The starting design was a 117-residue nanobody directed at a bacterial L-rhamnose mutarotase.

Target sequence: MKQAFVMQLKPGCEAQYRQRHDEIWPDLVVLLKDYGIADYHIYLQPQTLQLFAHCSVPDNFDGAALKQEAVMQRWWHSMSPLMATLPGSHEPLSIPLQPMFCLE

Starting nanobody: QVQLVESGGGLVQAGDSLRLSCAASGRTFDLLWMGWFRQAPGKERERVASIFISLQYADYADSVKGRFTISRDNAKRTLYLQMNTLKPEDTAVYYCAAEDYSSNTYWGQGTQVTVSS

Structure prediction before any mutation:
Amino acid sequence: MKQAFVMQLKPGCEAQYRQRHDEIWPDLVVLLKDYGIADYHIYLQPQTLQLFAHCSVPDNFDGAALKQEAVMQRWWHSMSPLMATLPGSHEPLSIPLQPMFCLE
Amino acid sequence: QVQLVESGGGLVQAGDSLRLSCAASGRTFDLLWMGWFRQAPGKERERVASIFISLQYADYADSVKGRFTISRDNAKRTLYLQMNTLKPEDTAVYYCAAEDYSSNTYWGQGTQVTVSS
């Protein structure tokens, strides 16, 4: 099952955002793969600083449980100065996108 | 750099409506989001609703979805919270808040909303 969403980077944070993902924590990679996340790509629109992301998740994907994982929360906390978060939270603002077309 | 002044609070009865306003002044063109928080006596401050301004995206706490509507008049630099079907548990001090793109957060002084049974 495909998921797609939009996040928002803060100005001046492009290089650091890229570097943090180049140096992504091994424990986070293991966690995401254990939840079945695959084909995870993030793209930057460099003028608006929108981050467009998509991935594949299994039919039994438990996103609510993933959000409660300590590694996930520590990663979000570390990334929160670089990007928009839900007010009062470290969770990134993540606007789900509606699927419009799939060519198989 | 941003000053926020709330108004519109008061005493109402359960089932009534009330509209809060937040006038923003200063450097308001650089805001990432504006929103409303509330704090009831003996409770922690909680998010009520927010608008991410460029994204034109509004987010609501579950407890107010369907009853409260957040909106912003860009020309007047004013944020509104329309509160319908008020309940006694909505009784709180309501704070206007905002964050700019440099991660500075701004708070208003608060306005009291009291909902009697």

All structures and changes in binding described here were computed, not measured. Numbering runs sequentially along each chain rather than by an antibody scheme, and residues are the binder's unless marked as the target's.

The nanobody sat mainly on target loops. W33 in CDR1, F52 in CDR2 and the framework residues F37 and R47 gathered around target P87, while L32 rested on target A84. F52 and Y57 covered target L93, and L55 and Y57 met target I95. In CDR3, Y101 lay against target P11, while target K10 formed a salt bridge with E99 and a hydrogen bond with S103.

## Step 1: Y57D, D59R

One would expect the Y57D, D59R variant to bind far more weakly than its parent, the starting design. In CDR2, Y57 had covered target L93 and I95, and D59 had grazed target L86. The variant could not be placed reliably. Aspartate probably suited that hydrophobic patch poorly, though neither substitution was isolated.

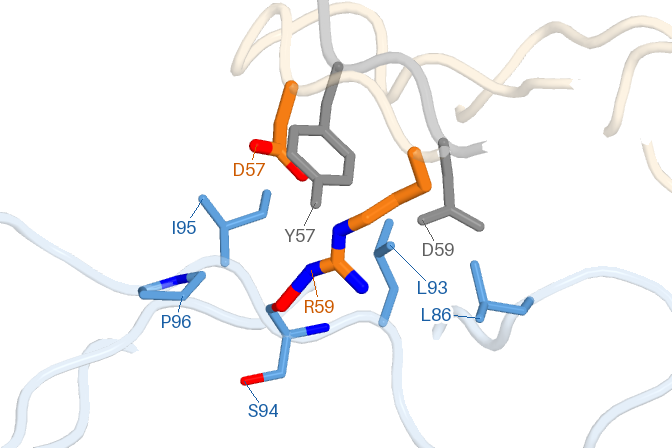
Y57D and D59R, with old side chains gray, new ones orange, and target L86, L93 and I95 among the residues in blue. The close-ups each come from a single predicted structure, whose polar contacts are dashed; some don't hold up in repeat predictions, and the text doesn't count them.

## Step 2: D59I

Benchmarked against the parent, D59I ranked higher for predicted binding and was carried forward. Aspartate had only brushed target L86, whereas isoleucine lightly touched target L93 as well. L55 also shifted from target I95 to target Q8. Replacing a charge with hydrocarbon beside two leucines plausibly helped.

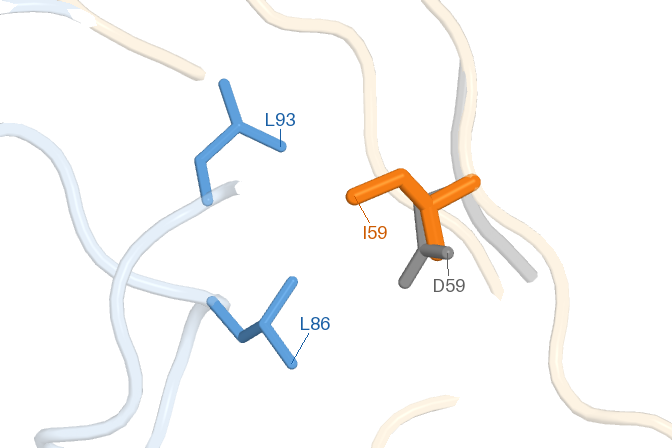
D59I beside target L86 and L93.

## Step 3: F52G, L55M, S103D

With F52G, L55M and S103D, the complex was predicted to form much less readily. The parent had F52 against target P87 and L93, L55 against target Q8, and S103 hydrogen-bonded to target K10. No dependable arrangement emerged for the variant. Removing the phenyl ring was a likely cause, but the other substitutions could have contributed.

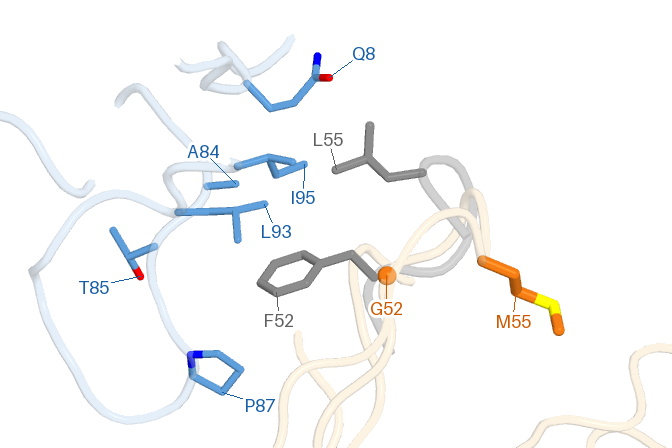
F52G and L55M laid onto the parent's pose, near target Q8, P87 and L93.

## Step 4: Y101R

The computed binding verdict on Y101R was a severe worsening. This CDR3 tyrosine had lain against target P11, and the arginine variant had no trustworthy pose. Aromatic rings pack well on proline, and a flexible cation probably made a poor replacement, especially near target K10.

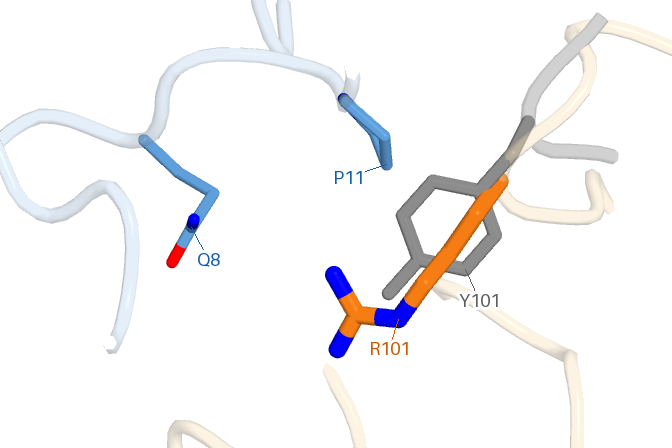
Y101R with target Q8 and P11.

## Step 5: W33Y, S50H

Checked in silico, W33Y with S50H looked like an upgrade and became the parent. Both positions, in CDR1 and CDR2 respectively, contacted target P87 before and after, and R47 gained packing against target L86. A smaller ring at 33 and a larger side chain at 50 may together have fitted the proline better.

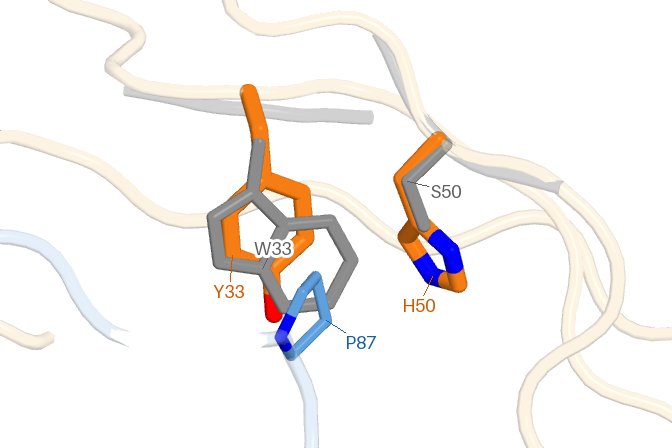
W33Y and S50H around target P87.

## Step 6: L32I, Y33W, S54Q

The L32I, Y33W, S54Q variant would be expected to bind much more weakly than the parent. Residue 32 moved from target A84 to target K10, residue 33 stayed on target P87, and Q54 skimmed target Q8 and T48, where serine had made no lasting contact. R47 lost its packing on target L86, as did I59 on target P87, a contact it had by then acquired. Together the substitutions seemed to loosen the fit around that loop.

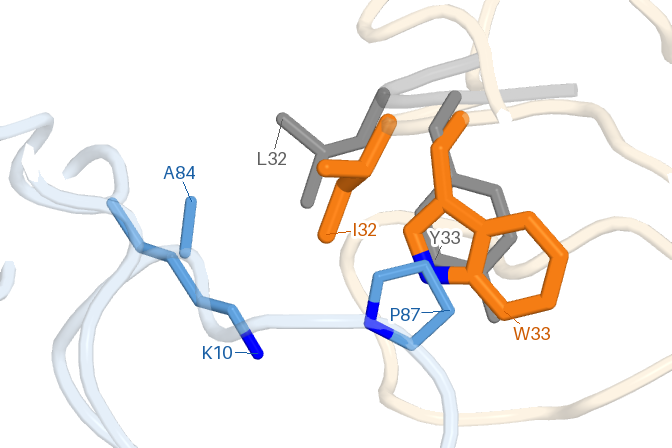
L32I and Y33W with target K10, A84 and P87.

## Step 7: L32R, Y57I

Set against the parent, L32R with Y57I ranked far lower for predicted binding. L32 had rested on target A84, and Y57 on target L93 and I95, but the variant's contacts could not be established. Either a charge beside the alanine or the loss of tyrosine's broad ring could have been responsible.

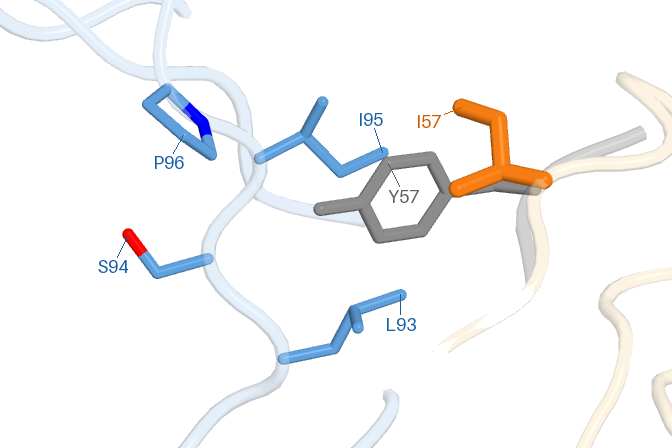
Y57I laid onto the parent's pose, along target L93 to P96.

## Step 8: L32Y, Y33L, Y101K

After L32Y, Y33L and Y101K, the modelled complex formed far less readily. The original residues had met target A84, P87 and P11 respectively, and the variant found no convincing placement. Two target prolines lost aromatic partners while position 32 grew, so the cause could not be narrowed down.

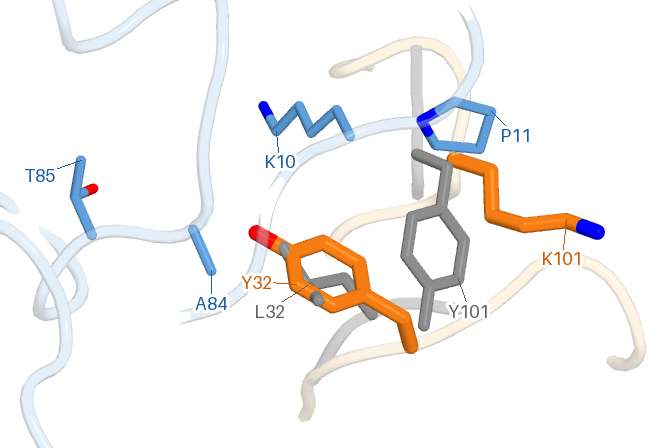
Y101K and L32Y overlaid on the parent's pose, near target K10, P11 and A84.

## Step 9: S103N

For S103N, the verdict was that predicted binding held about steady, and the parent was retained. Asparagine hydrogen-bonded to target K10 as serine had, suggesting that either small, neutral, polar side chain could serve at this CDR3 position.

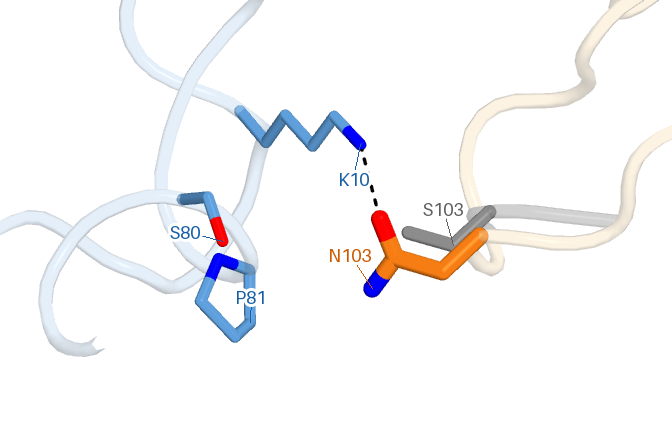
S103N with target K10, S80 and P81.

## Step 10: L32F

In silico, L32F looked like a major downgrade. Leucine had fitted against target A84, whereas phenylalanine left the binder without a well-defined pose. Since both are hydrophobic, the ring's size or rigid shape was the likelier problem.

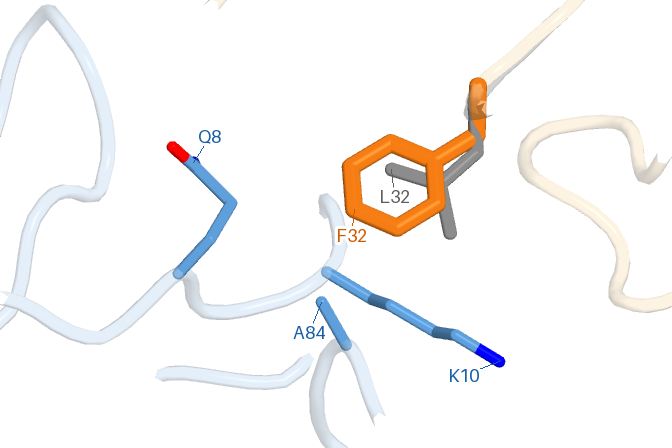
L32F near target Q8, K10 and A84.

## Step 11: Y57R, Y101R

One would expect Y57R with Y101R to weaken binding greatly relative to the parent. Y57 had covered target L93 and I95, and Y101 target P11. No credible pose was found for the variant. Y101R had already been damaging alone, so this step said little about arginine at 57.

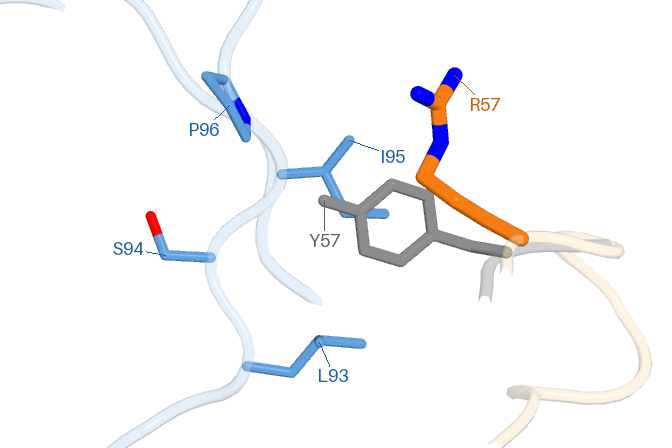
Y57R superimposed on the parent's pose, beside target L93 to P96.

## Step 12: Y33H, I59T

Compared with the parent, Y33H with I59T ranked much lower for computed binding. Histidine kept the contact with target P87, but threonine gave up isoleucine's packing there and only grazed target L86. R47 lost both its packing on target L86 and its hydrogen bond to the backbone of target P87. The two smaller, more polar residues may have supported this loop less well.

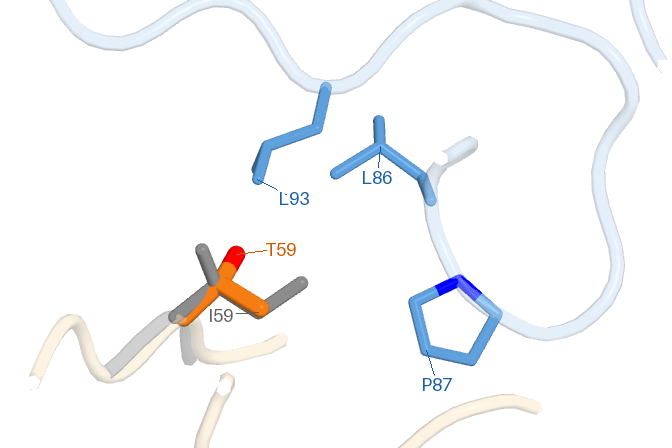
I59T with target L86, P87 and L93.

## Step 13: M34I, A58I, S103N

With M34I, A58I and S103N, the complex was predicted to form more readily, and all three were carried forward. Positions 34 in CDR1 and 58 in CDR2 made no persistent target contact before or after. N103 kept the hydrogen bond to target K10 and added one to the backbone of target P81. Because S103N alone had been neutral, one or both isoleucines may have helped indirectly, perhaps by adjusting the binder's loops.

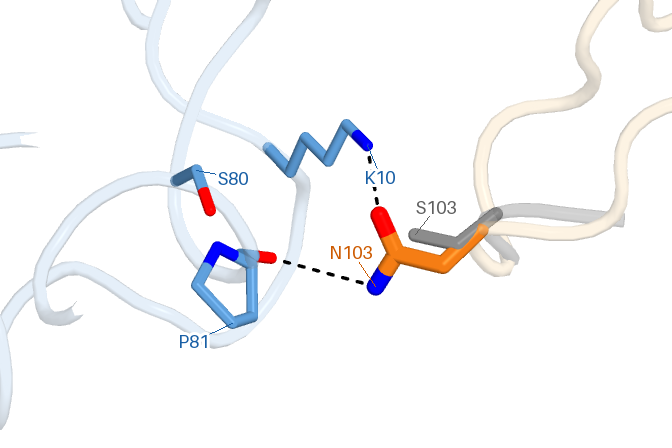
S103N alongside target K10, S80 and P81.

## Step 14: F52Q

The verdict on F52Q was sharply worse predicted binding. Phenylalanine had bridged target P87 and L93, and with glutamine the binder's position became uncertain. A polar amide presumably could not replace a ring between two nonpolar side chains.

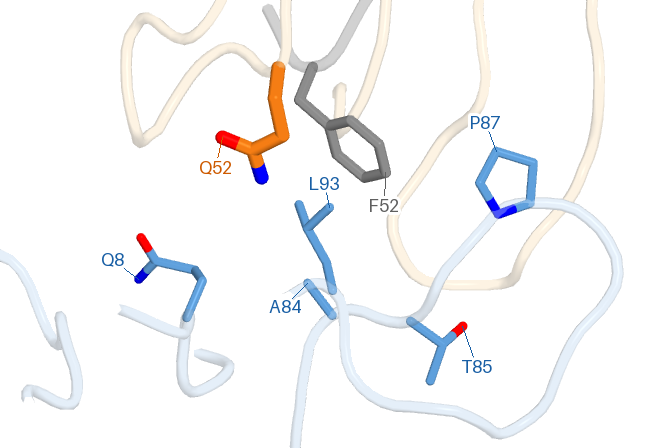
F52Q near target T85, P87 and L93.

## Step 15: F52T, Y101G

Checked computationally, F52T with Y101G looked like a large downgrade. The pair removed one ring from target P87 and L93 and another from target P11, leaving no reliable pose. This agreed with the losses from single substitutions at both positions.

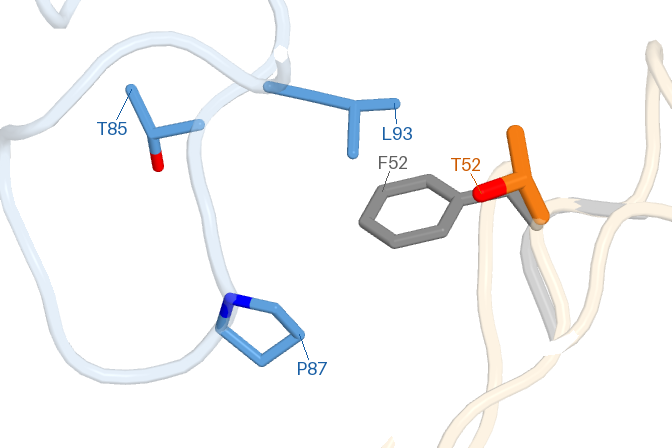
F52T laid onto the parent's pose, with target T85, P87 and L93.

## Step 16: F29D, Y33W, I59D

The F29D, Y33W, I59D variant would be expected to bind about as tightly as the parent, which was kept. Position 29 in CDR1 had no stable target contact either way, and W33 took over tyrosine's packing on target P87. D59 only brushed target L86 and P87, where isoleucine had packed on the proline, and R47 lost its packing and backbone hydrogen bond at target P87. The contacts did not explain why these losses were tolerated.

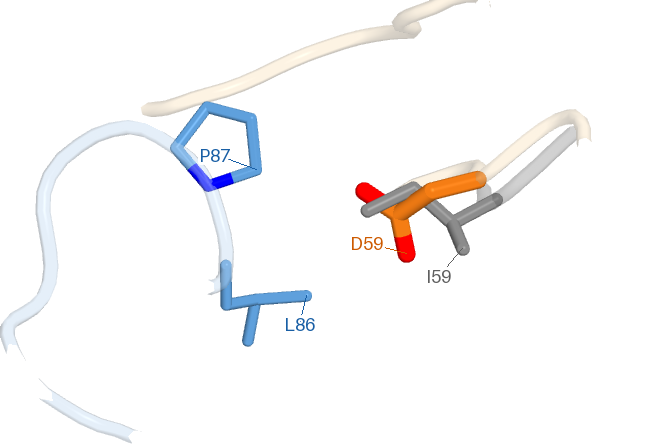
I59D beside target L86 and P87.

## Step 17: Y33W, H50S, Y101L

Benchmarked against the parent, the Y33W, H50S, Y101L variant ranked far lower for predicted binding. W33 still met target P87 and L101 still met target P11, but S50 scarcely reached target P87, which histidine had packed against. R47 lost its packing on target L86, and I59 on target P87. Undoing step 5, removing the ring at 101, or both could have caused the drop.

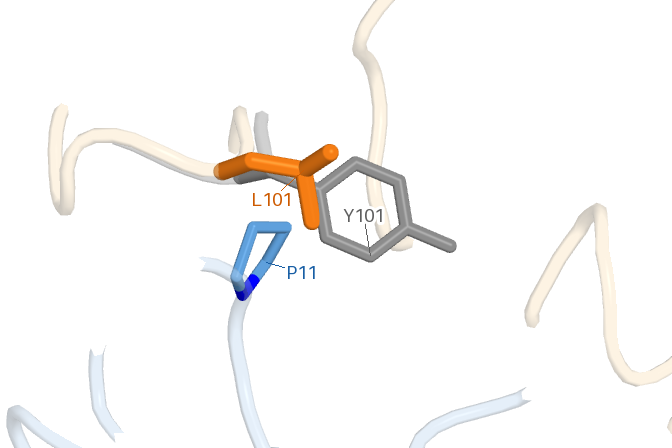
Y101L against target P11.

## The final design and what the target favored

The best design came from step 13 and carried W33Y, M34I, S50H, A58I, D59I and S103N. It ranked far above the start for predicted binding, with moderate confidence in its modelled interface.

Final nanobody: QVQLVESGGGLVQAGDSLRLSCAASGRTFDLLYIGWFRQAPGKERERVAHIFISLQYIIYADSVKGRFTISRDNAKRTLYLQMNTLKPEDTAVYYCAAEDYSNNTYWGQGTQVTVSS

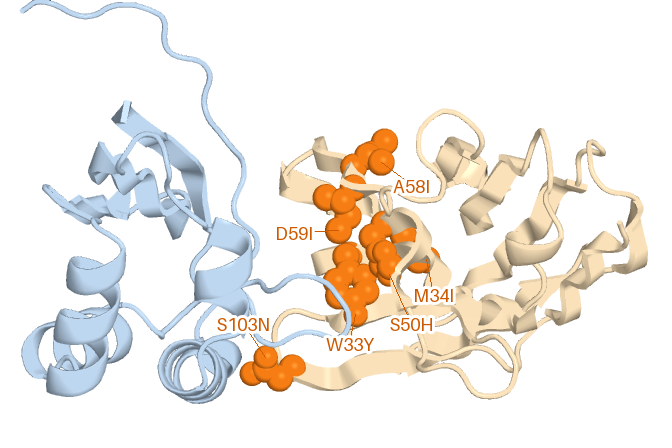
The final complex, with the target pale blue, the binder pale orange and side chains that differ from the start as orange spheres.

The predictions favored enclosing target P87 with Y33, F37, R47, H50, F52 and I59, with R47 also hydrogen-bonding to its backbone. Y33 and H50 helped as a pair. Isoleucine outperformed aspartate at 59 as a single substitution, although one combination tolerated both D59 and W33. Target K10 was met by acidic E99 and a neutral hydrogen-bonding residue at 103, where asparagine brought a gain only alongside I34 and I58.

They also favored keeping aromatic rings at 52, between target P87 and L93, and at 101, against target P11, with leucine at 32 on target A84. Y57 over target L93 and I95 appeared worth preserving, though it was never changed alone. The clearest things to avoid were a polar amide at 52, arginine at 101 and a bulky ring at 32.